# Talking a Small Binder Through Its Mutations: A Pectinesterase Case

The target was pectinesterase from *Actinidia*, the kiwifruit genus, in a sequence that may be one domain of the protein. Enzymes of this family remove methyl esters from pectin in plant cell walls.

Target sequence: MLAIILSIAFFSSARRQIMAIDLIVAQDGSGNFTRISDAIHAAPSFSTRRYYIRIKEGLYIENVLVGKEKTNLALIGDGMDKTVISGNKSHGGGFQTNETPTVGIKGFGFIAQNITFRNTAGPKNGQAVALSIEANRAAFYQCRFQAYQDTLYTRGISQFF

The binder was a minibinder of 63 residues.

Starting binder sequence: MIVKTNLSEAERAELFKALLAAWDADDDEDVYDPVIDGEIVLFDEDGNPLPPVRIFGLRRRPR

A model of the two together, with the target as the first chain:
């Protein structure tokens, strides 16, 4: 069993699925960083191999940007009920629409697993996005998306959504 | 193509693994919508979570 990330082991083709964790975020200080944004900043730019950041259980009050240079990042939480990234920015709160996402993804090949993306800005505050995706080959597995409205926003080939 | 699914957890896991392997092996420049397996849980006006809505999607954008 791969205790860190996955219950993907299959009976007939089961072999050890090795997912090397490159960085660990843990709010109790047991990992490399206590903040997700700091781990992303430390990740290599323009990686051609998947780079794994484990995010241990906790409520992370952060606005996170995965910029265009942060390619092939994977964020692996402890479960959608356990690893939560939360923000409260909204258009009614004085932010531009493109600034409201709790997590914004511009880097190619972004993967997330076992995480909740949340925006808690209330319904009177207009647009308040939990996750915005502007990158190709993005995938989300066992994730929760939570807000009052406008929970997910994608701008891939933008006008055909 | 829009995939509506009653896939089991194991079937979704297999599909996700196969997708990642295909992307790692593929240097094609096709553009995809995000592939999402998970749930949407909105807040009601009192701030309580509403029942989850299950989502799963794999799409290729048409030309």
């Amino acid at each position: 069993m791969l205790a860190i990330i996955l219950s993907i082991a299959f009976f007939s083709s089961a072999r050890r699925q090795i997912m090397a964790i490159d960085l660990i975020v843990a709010q109790d200080g047991s990992g490399n960083f206590t903040r997700i944004s700091d781990a992303i900043h430390a990740a290599p730019s323009f990686s051609t191999r998947r780079y794994y950041i484990r995010i241990k259980e906790g409520l992370y009050i952060e606005n996170v940007l995965v910029g265009k240079e942060k390619t092939n990042l994977a964020l692996i939480g402890d479960g959608m009920d356990k690893t939560v990234i939360s923000g409260n920015k909204s258009h009614g709160g004085g932010f531009q629409t493109n600034e409201t996402p709790t997590v914004g993804i511009k880097g190619f090949g972004f993967i997330a697993q076992n995480i909740t993306f949340r925006n808690t800005a209330g319904p009177k505050n207009g647009q308040a996005v939990a996750l915005s995706i502007e990158a190709n080959r993005a995938a989300f597995y066992q994730c929760r998306f939570q807000a009052y409205q406008d929970t997910l926003y994608t701008r891939g080939i933008s006008q055909f959504f | 193509m829009i995939v509506k699914t009653n896939l089991s957890e194991a079937e979704r896991a297999e599909l996700f693994k196969a997708l990642l392997a295909a992307w790692d092996a593929d240097d094609d420049e096709d553009v995809y919508d995000p592939v999402i397996d998970g749930e949407i849980v909105l807040f009601d006006e009192d701030g309580n979570p509403l029942p989850p809505v299950r989502i799963f999607g794999l799409r290729r954008r048409p030309r």

The site centered on a target strand running through Ala138, Ala139, Phe140 and Tyr141, and on a neighboring stretch from Cys143 to Ala147. It mixed apolar and aromatic surface with positive charge, notably Arg50, Arg137 and Arg144. In the starting model, binder strands 2 and 3 paired with these stretches through backbone hydrogen bonds, while helix 1 lay over Ala139, Tyr141 and Ile111.

Every structure and every outcome here was computed by a model; nothing was measured. Each trial was compared with the reference, meaning the best design up to that point.

## Trial 1

The mutations were W23K and F43Y. Trp23, on helix 1, packed against the target's Arg137, Ala138 and Ala139, and its backbone hydrogen-bonded to Arg137. Phe43, on strand 3, packed on Arg118, Gln146, Ala147 and Tyr148.

Predicted affinity was much lower, and the reference stood. The model offered no placement it could trust, so there were no new contacts to read. Losing Trp23's broad aromatic surface may have contributed, but the two mutations could not be separated.

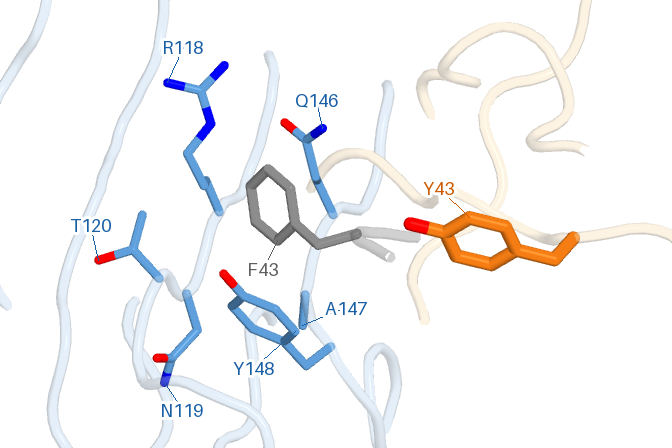
Close-up of F43Y, with the variant laid onto the earlier design's pose: old side chain gray, new one orange, and target residues blue, among them Arg118, Gln146, Ala147 and Tyr148. Throughout, dashed lines are the polar contacts of just the one model drawn; a bond that most other predictions lack is treated as absent in the text.

## Trial 2

F43Y came back, now with T5E. Thr5 sat in a loop and had no steady contact with the target; Phe43 made the contacts just described.

The result was a plain predicted loss, so neither mutation was kept. Tyr43 still packed on Ala147 and Tyr148, but no longer on Arg118 or Gln146. The binder also shifted, and Asp37 lost its side-chain hydrogen bond to the backbone of Gln142. The added hydroxyl probably suited this packed spot less well than a plain ring.

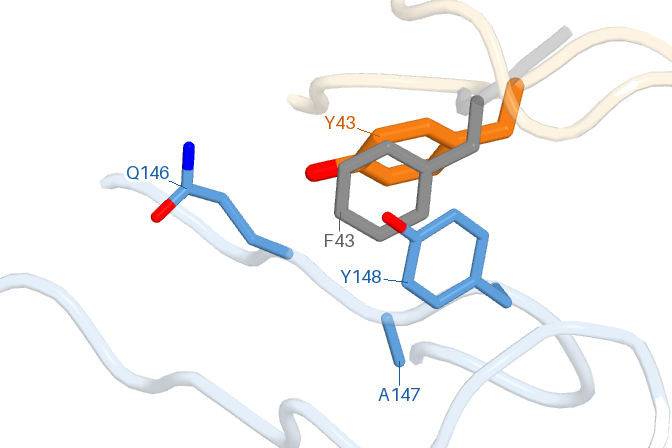
Close-up of F43Y, with the old binder laid onto the new pose, near target residues Gln146, Ala147 and Tyr148.

## Trial 3

T5E was paired this time with F16K. Phe16, on helix 1, packed on the target's Ala139 and Tyr141.

Predicted affinity was lower, and the reference did not change. No reliable placement emerged for either new residue. Lys16 put a charge where an apolar ring had been, a likely handicap in that arrangement.

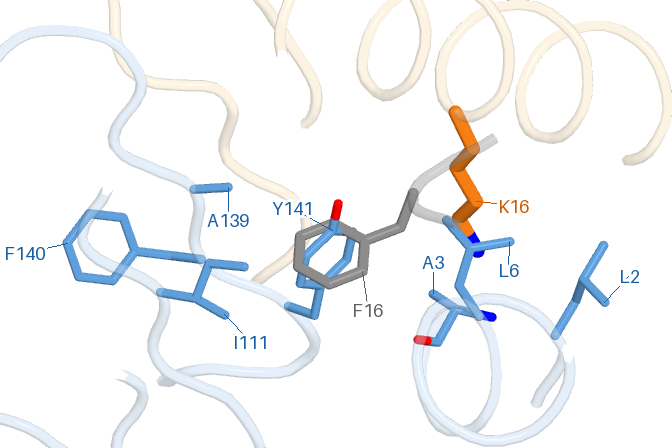
Close-up of F16K, with target residues including Ile111, Ala139, Phe140 and Tyr141.

## Trial 4

The mutations were V35M and E39Y, on adjacent binder strands. Val35 packed on Ala139 and paired by backbone with Ala138 and Phe140. Glu39 formed a salt bridge with Arg144, packed on Met80 and Arg144, and paired by backbone with Cys143 and Phe145.

A large predicted loss followed, and both mutations were dropped. The model could not settle on a binding arrangement. Tyrosine has no negative charge to offer Arg144, which may be part of the reason.

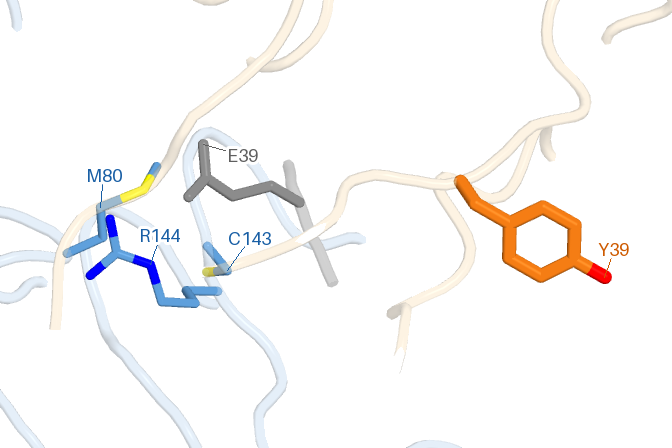
Close-up of E39Y, with the variant laid onto the earlier design's pose, near target residues Met80, Cys143 and Arg144.

## Trial 5

Position 39 changed again, through E39V, together with R61E. Glu39 held the same salt bridge to Arg144; Arg61, in a loop near the binder's end, only grazed the target's Phe160.

Predicted affinity again fell a long way, leaving the reference in place. Here too the placement was uncertain. Valine, like tyrosine, cannot form a salt bridge with Arg144, though R61E may have added to the loss.

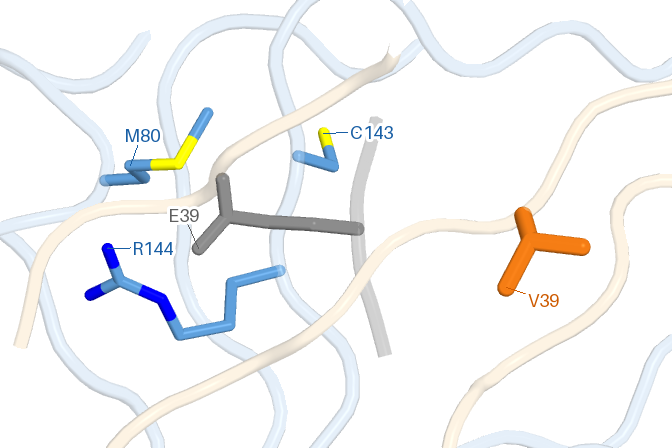
Close-up of E39V, with the variant laid onto the earlier design's pose, near target residues Met80, Cys143 and Arg144.

## Trial 6

The pair was E14I and I40Y. Glu14, on helix 1, had no steady target contact. Ile40, on strand 3, made slight contact with Phe145 and Leu152.

This was a plain predicted loss, and neither mutation went forward. Without a dependable placement, the contacts could not explain it. A larger, more polar side chain at 40 may have fitted poorly beside those apolar residues.

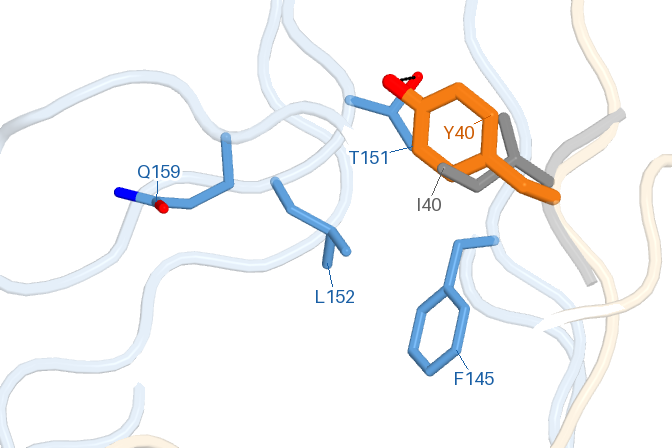
Close-up of I40Y, with target residues Phe145, Thr151, Leu152 and Gln159.

## Trial 7

Three mutations came together: F16E, K17Y and P34V. Phe16 packed on Ala139 and Tyr141, its neighbor Lys17 lightly touched Ile8, and Pro34, on strand 2, packed on Ile133 and Thr154.

Predicted affinity was higher. All three were carried forward, giving a reference with Glu16, Tyr17 and Val34. None of them made strong contacts: Glu16 grazed Phe11, Tyr17 had no steady partner, and Val34 lightly touched Ile133 and Ala138. The binder had shifted, however. Leu19 now packed on Phe11 and Tyr141, and Leu20 moved from Ile111 to Phe10, while Trp23 let go of Arg137. The new apolar contacts may have outweighed the lost ones, but no single mutation can take the credit.

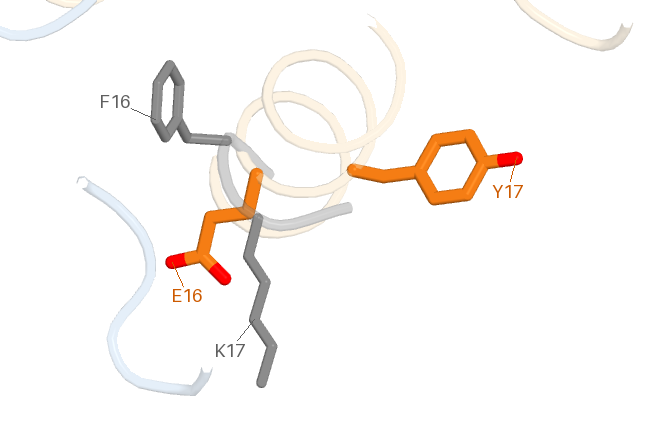
Close-up of F16E and K17Y, with the old binder laid onto the new pose and no target residue near enough to be drawn.

## Trial 8

L20F and D24E both fell on helix 1. In the new reference, Leu20 packed on Phe10 and Phe11, and Asp24 formed a salt bridge with Arg15.

Predicted affinity was essentially unchanged, so the reference stayed. Phe20 kept Phe11 but not Phe10, and Glu24 held the salt bridge. Asp27 gained one with Arg137. Both swaps preserved the side chain's character, apolar for apolar and acid for acid, which fits the flat result.

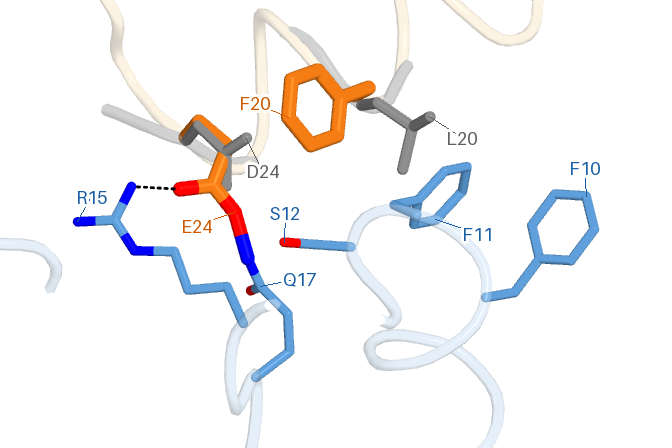
Close-up of L20F and D24E, with target residues including Phe10, Phe11 and Arg15.

## Trial 9

L19I was combined with F43L. Leu19 packed on Phe11 and Tyr141; Phe43 packed on Arg118, Thr120, Gln146, Ala147 and Tyr148.

There was no meaningful predicted change, and neither mutation was adopted. Ile19 kept Tyr141 but lost Phe11. Leu43 held on to Gln146, Ala147 and Tyr148, along with the backbone bonding to Ala147. Staying apolar at both positions probably preserved most of what mattered.

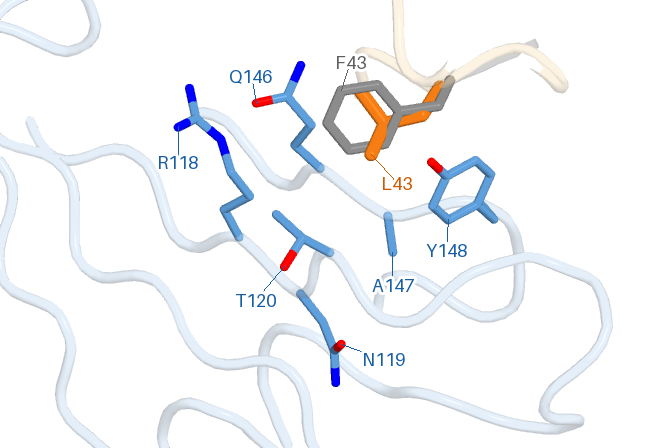
Close-up of F43L, with target residues including Arg118, Thr120, Gln146, Ala147 and Tyr148.

## Trial 10

F43L returned, this time beside W23K. Trp23 now packed on Phe11, Ile111, Ala139 and Tyr141, with its backbone hydrogen-bonded to Arg50.

Predicted affinity dropped plainly, and the reference held. Lys23 kept only Ile111. Leu43 made the same contacts as in the previous trial, but Leu19 and Leu20 lost Phe11 and Phe10. The missing aromatic surface at 23 was the likelier cause, though not an isolated one.

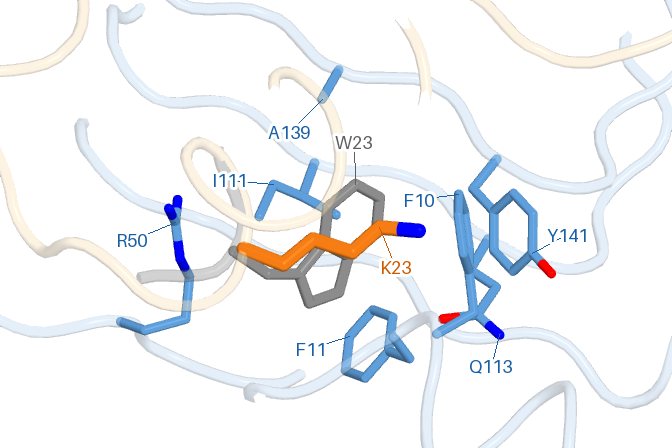
Close-up of W23K, with target residues including Phe11, Arg50, Ile111, Ala139 and Tyr141.

## Trial 11

The mutations were M1S and V35E. Met1 lightly touched Thr154. Val35 packed on Ala139, within the strand pairing to Ala138 and Phe140.

The model predicted a large loss, and both were discarded. It found no trustworthy arrangement. Glutamate is longer than valine and charged, a doubtful match for the small, apolar Ala139.

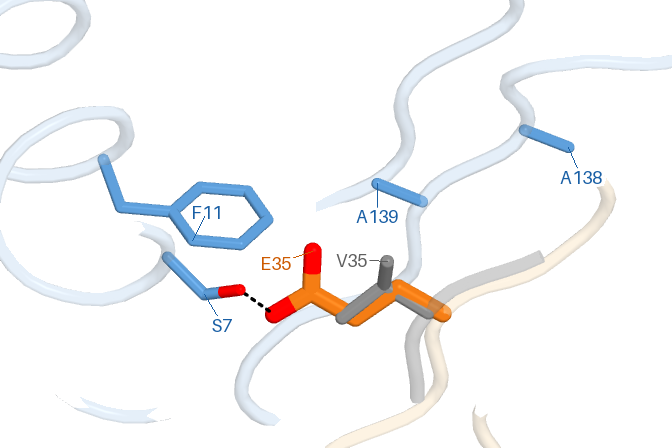
Close-up of V35E, with target residues Ser7, Phe11, Ala138 and Ala139.

## Trial 12

V3L and V34I were both small apolar swaps. Val3, on strand 1, had no steady contact, and Val34 touched Ile133 and Ala138 only lightly.

This brought a predicted gain, and both mutations joined the reference. Ile34 packed on Ile133 and Thr154, while Leu3 just reached Leu152. Trp23 lost Phe11 and Asp33 lost Asn136. The extra apolar bulk at 34 may have helped, but V3L was never tested apart from it.

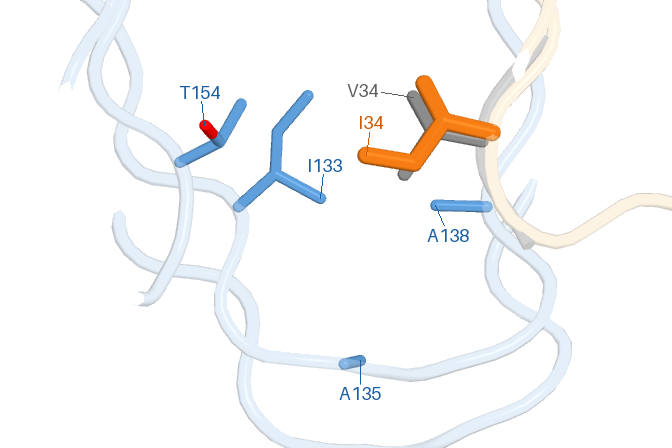
Close-up of V34I, with target residues Ile133, Ala135, Ala138 and Thr154.

## Trial 13

L19F, W23K and F43Y were made together. Leu19 packed on Tyr141; Trp23 packed on Ile111, Ala139, Phe140 and Tyr141, with a backbone hydrogen bond to Arg50; Phe43 packed on Arg118, Gln146, Ala147 and Tyr148.

Predicted affinity was far lower, and none of the three was kept. Phe19 gained Ala139 and Phe140, and Tyr43 hydrogen-bonded to Gln146, yet Lys23 retained only Ile111. Those gains evidently did not compensate, perhaps because so much of the tryptophan's packing had gone.

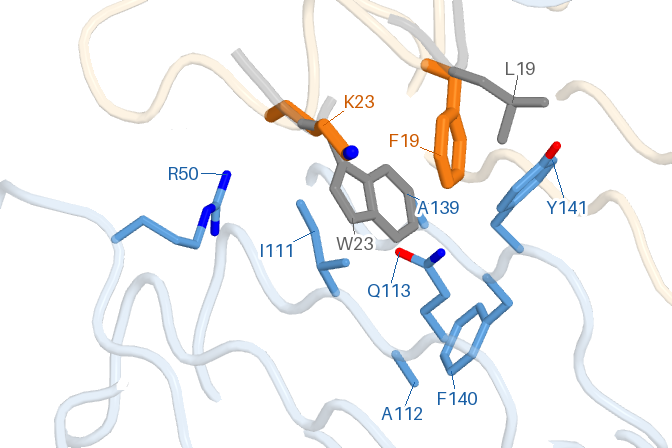
Close-up of W23K and L19F, with target residues including Arg50, Ile111, Ala139, Phe140 and Tyr141.

## Trial 14

W23K and F43Y stayed together, with T5E in place of L19F. Thr5 still had no steady contact, and Trp23 and Phe43 began with the contacts listed in the previous trial.

The predicted loss was again large, and the reference was untouched. Glu5 found no partner, Lys23 kept Ile111 alone, and Tyr43 was left with Ala147 and Tyr148. Reduced packing at 23 and 43 was the plausible reason.

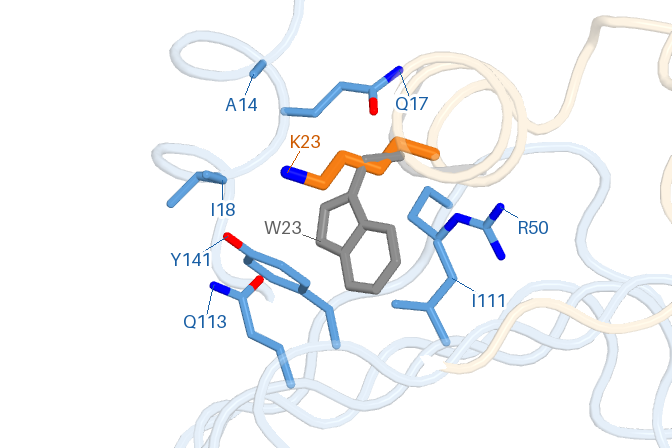
Close-up of W23K, with target residues including Arg50, Ile111, Gln113 and Tyr141.

## Trial 15

This was the same set without F43Y: T5E and W23K. Position 43 therefore kept its phenylalanine.

Predicted affinity was still lower, but the loss was smaller than in the previous trial, and the reference remained. Lys23 only brushed Arg50, Tyr52 and Ile111. The comparison isolated F43Y, which made matters worse in this background, probably by adding polarity to a packed spot.

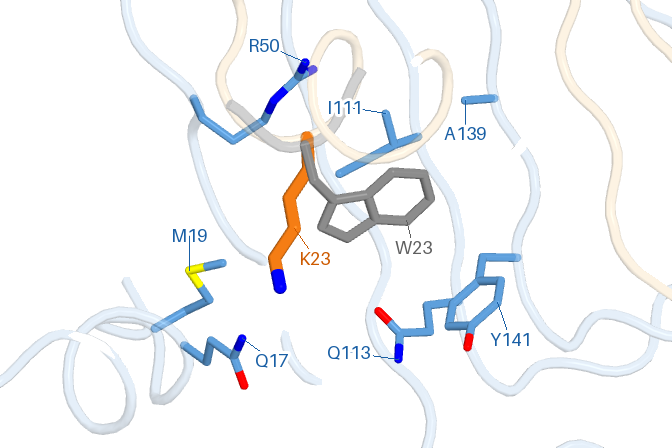
Close-up of W23K, with target residues including Arg50, Ile111, Ala139 and Tyr141.

## Trial 16

The mutations were L3V and W23L. Leu3 barely reached Leu152, while Trp23 had its packing on Ile111, Ala139, Phe140 and Tyr141.

The outcome was a plain predicted loss, and neither change was retained. Val3 packed on Phe161, and Leu23 kept the backbone bond to Arg50, but its packing shrank to Ile111. Leucine is apolar yet smaller than tryptophan, so size as well as polarity seemed to matter at 23.

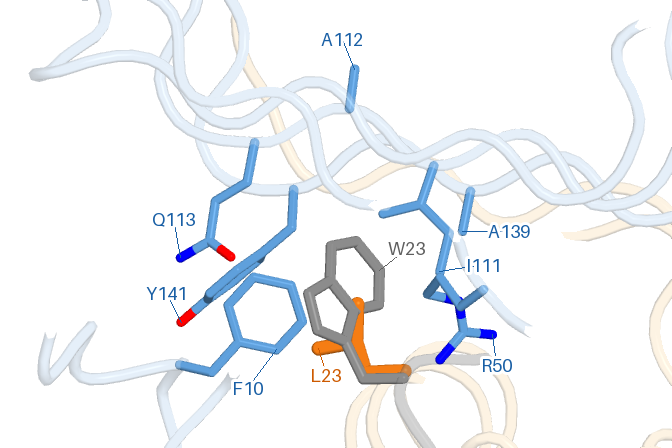
Close-up of W23L, with target residues including Arg50, Ile111, Ala139, Phe140 and Tyr141.

## Trial 17

T5E was joined by E16F, which restored the starting residue at 16. Thr5 had no steady contact, and Glu16 only skimmed Phe10 and Phe11.

Predicted affinity was higher, and both mutations were carried forward. Phe16 packed on Ala139, Phe140 and Tyr141. The binder shifted again: Leu20 returned to Ile111, and Trp23 to Arg137 by both packing and backbone hydrogen bond. Leu19 gave up Tyr141. Glu5 still touched nothing steadily, so the aromatic contacts of Phe16 offered the more natural explanation, though not a proven one.

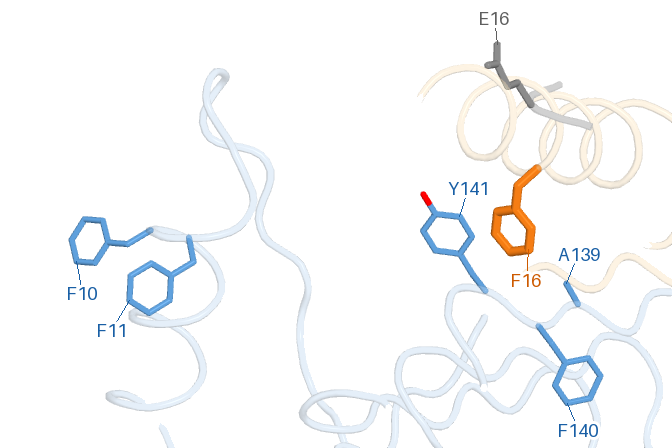
Close-up of E16F, with target residues Phe10, Phe11, Ala139, Phe140 and Tyr141.

## The Best Design

The design from trial 17 was the overall best, with a large predicted gain over the start. It differed by V3L, T5E, K17Y and P34I.

Final binder sequence: MILKENLSEAERAELFYALLAAWDADDDEDVYDIVIDGEIVLFDEDGNPLPPVRIFGLRRRPR

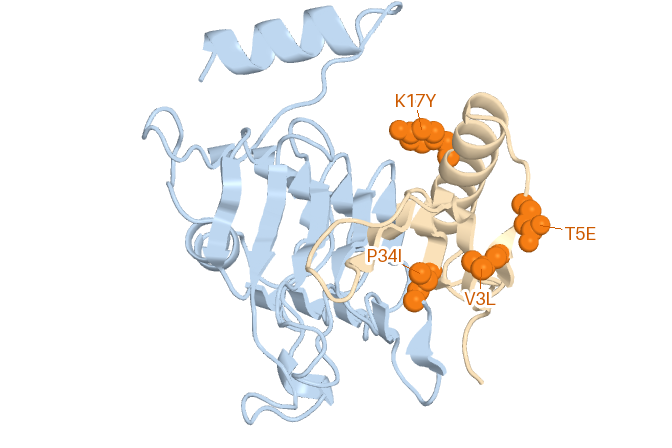
The whole final complex, with the target pale blue, the binder pale orange, and the side chains that differ from the start shown as orange spheres.

## What This Target Wants from a Binder

The predictions favored a helix presenting large aromatics to the strand around Ala139 and Tyr141. Trp23 was the clearest case: lysine and leucine there always accompanied a predicted loss, though always with another mutation. Phe16 belonged to the best design, yet glutamate appeared in one improved combination, so its value depended on how the binder sat. Tyr17 packed on Tyr141 in the final model, but its own effect was never isolated.

On the strands, position 35 favored compact, apolar valine against Ala139; methionine and glutamate both came with large losses. Position 34 favored isoleucine, which reached Ile133 and Thr154. Position 43 needed an apolar side chain: leucine appeared tolerable, while tyrosine was consistently unfavorable.

The target's arginines called for acids. Glu39 paired with Arg144, and both uncharged replacements came with large losses. Asp24 paired with Arg50 in the final model, and glutamate seemed an acceptable substitute. Asp30 paired with Arg137, but was never varied.

The things to avoid were lysine at 23, added polarity at 43, and loss of the acid at 39. One untested concern remained: Arg59 lay close to the target's Arg155, placing like charges together.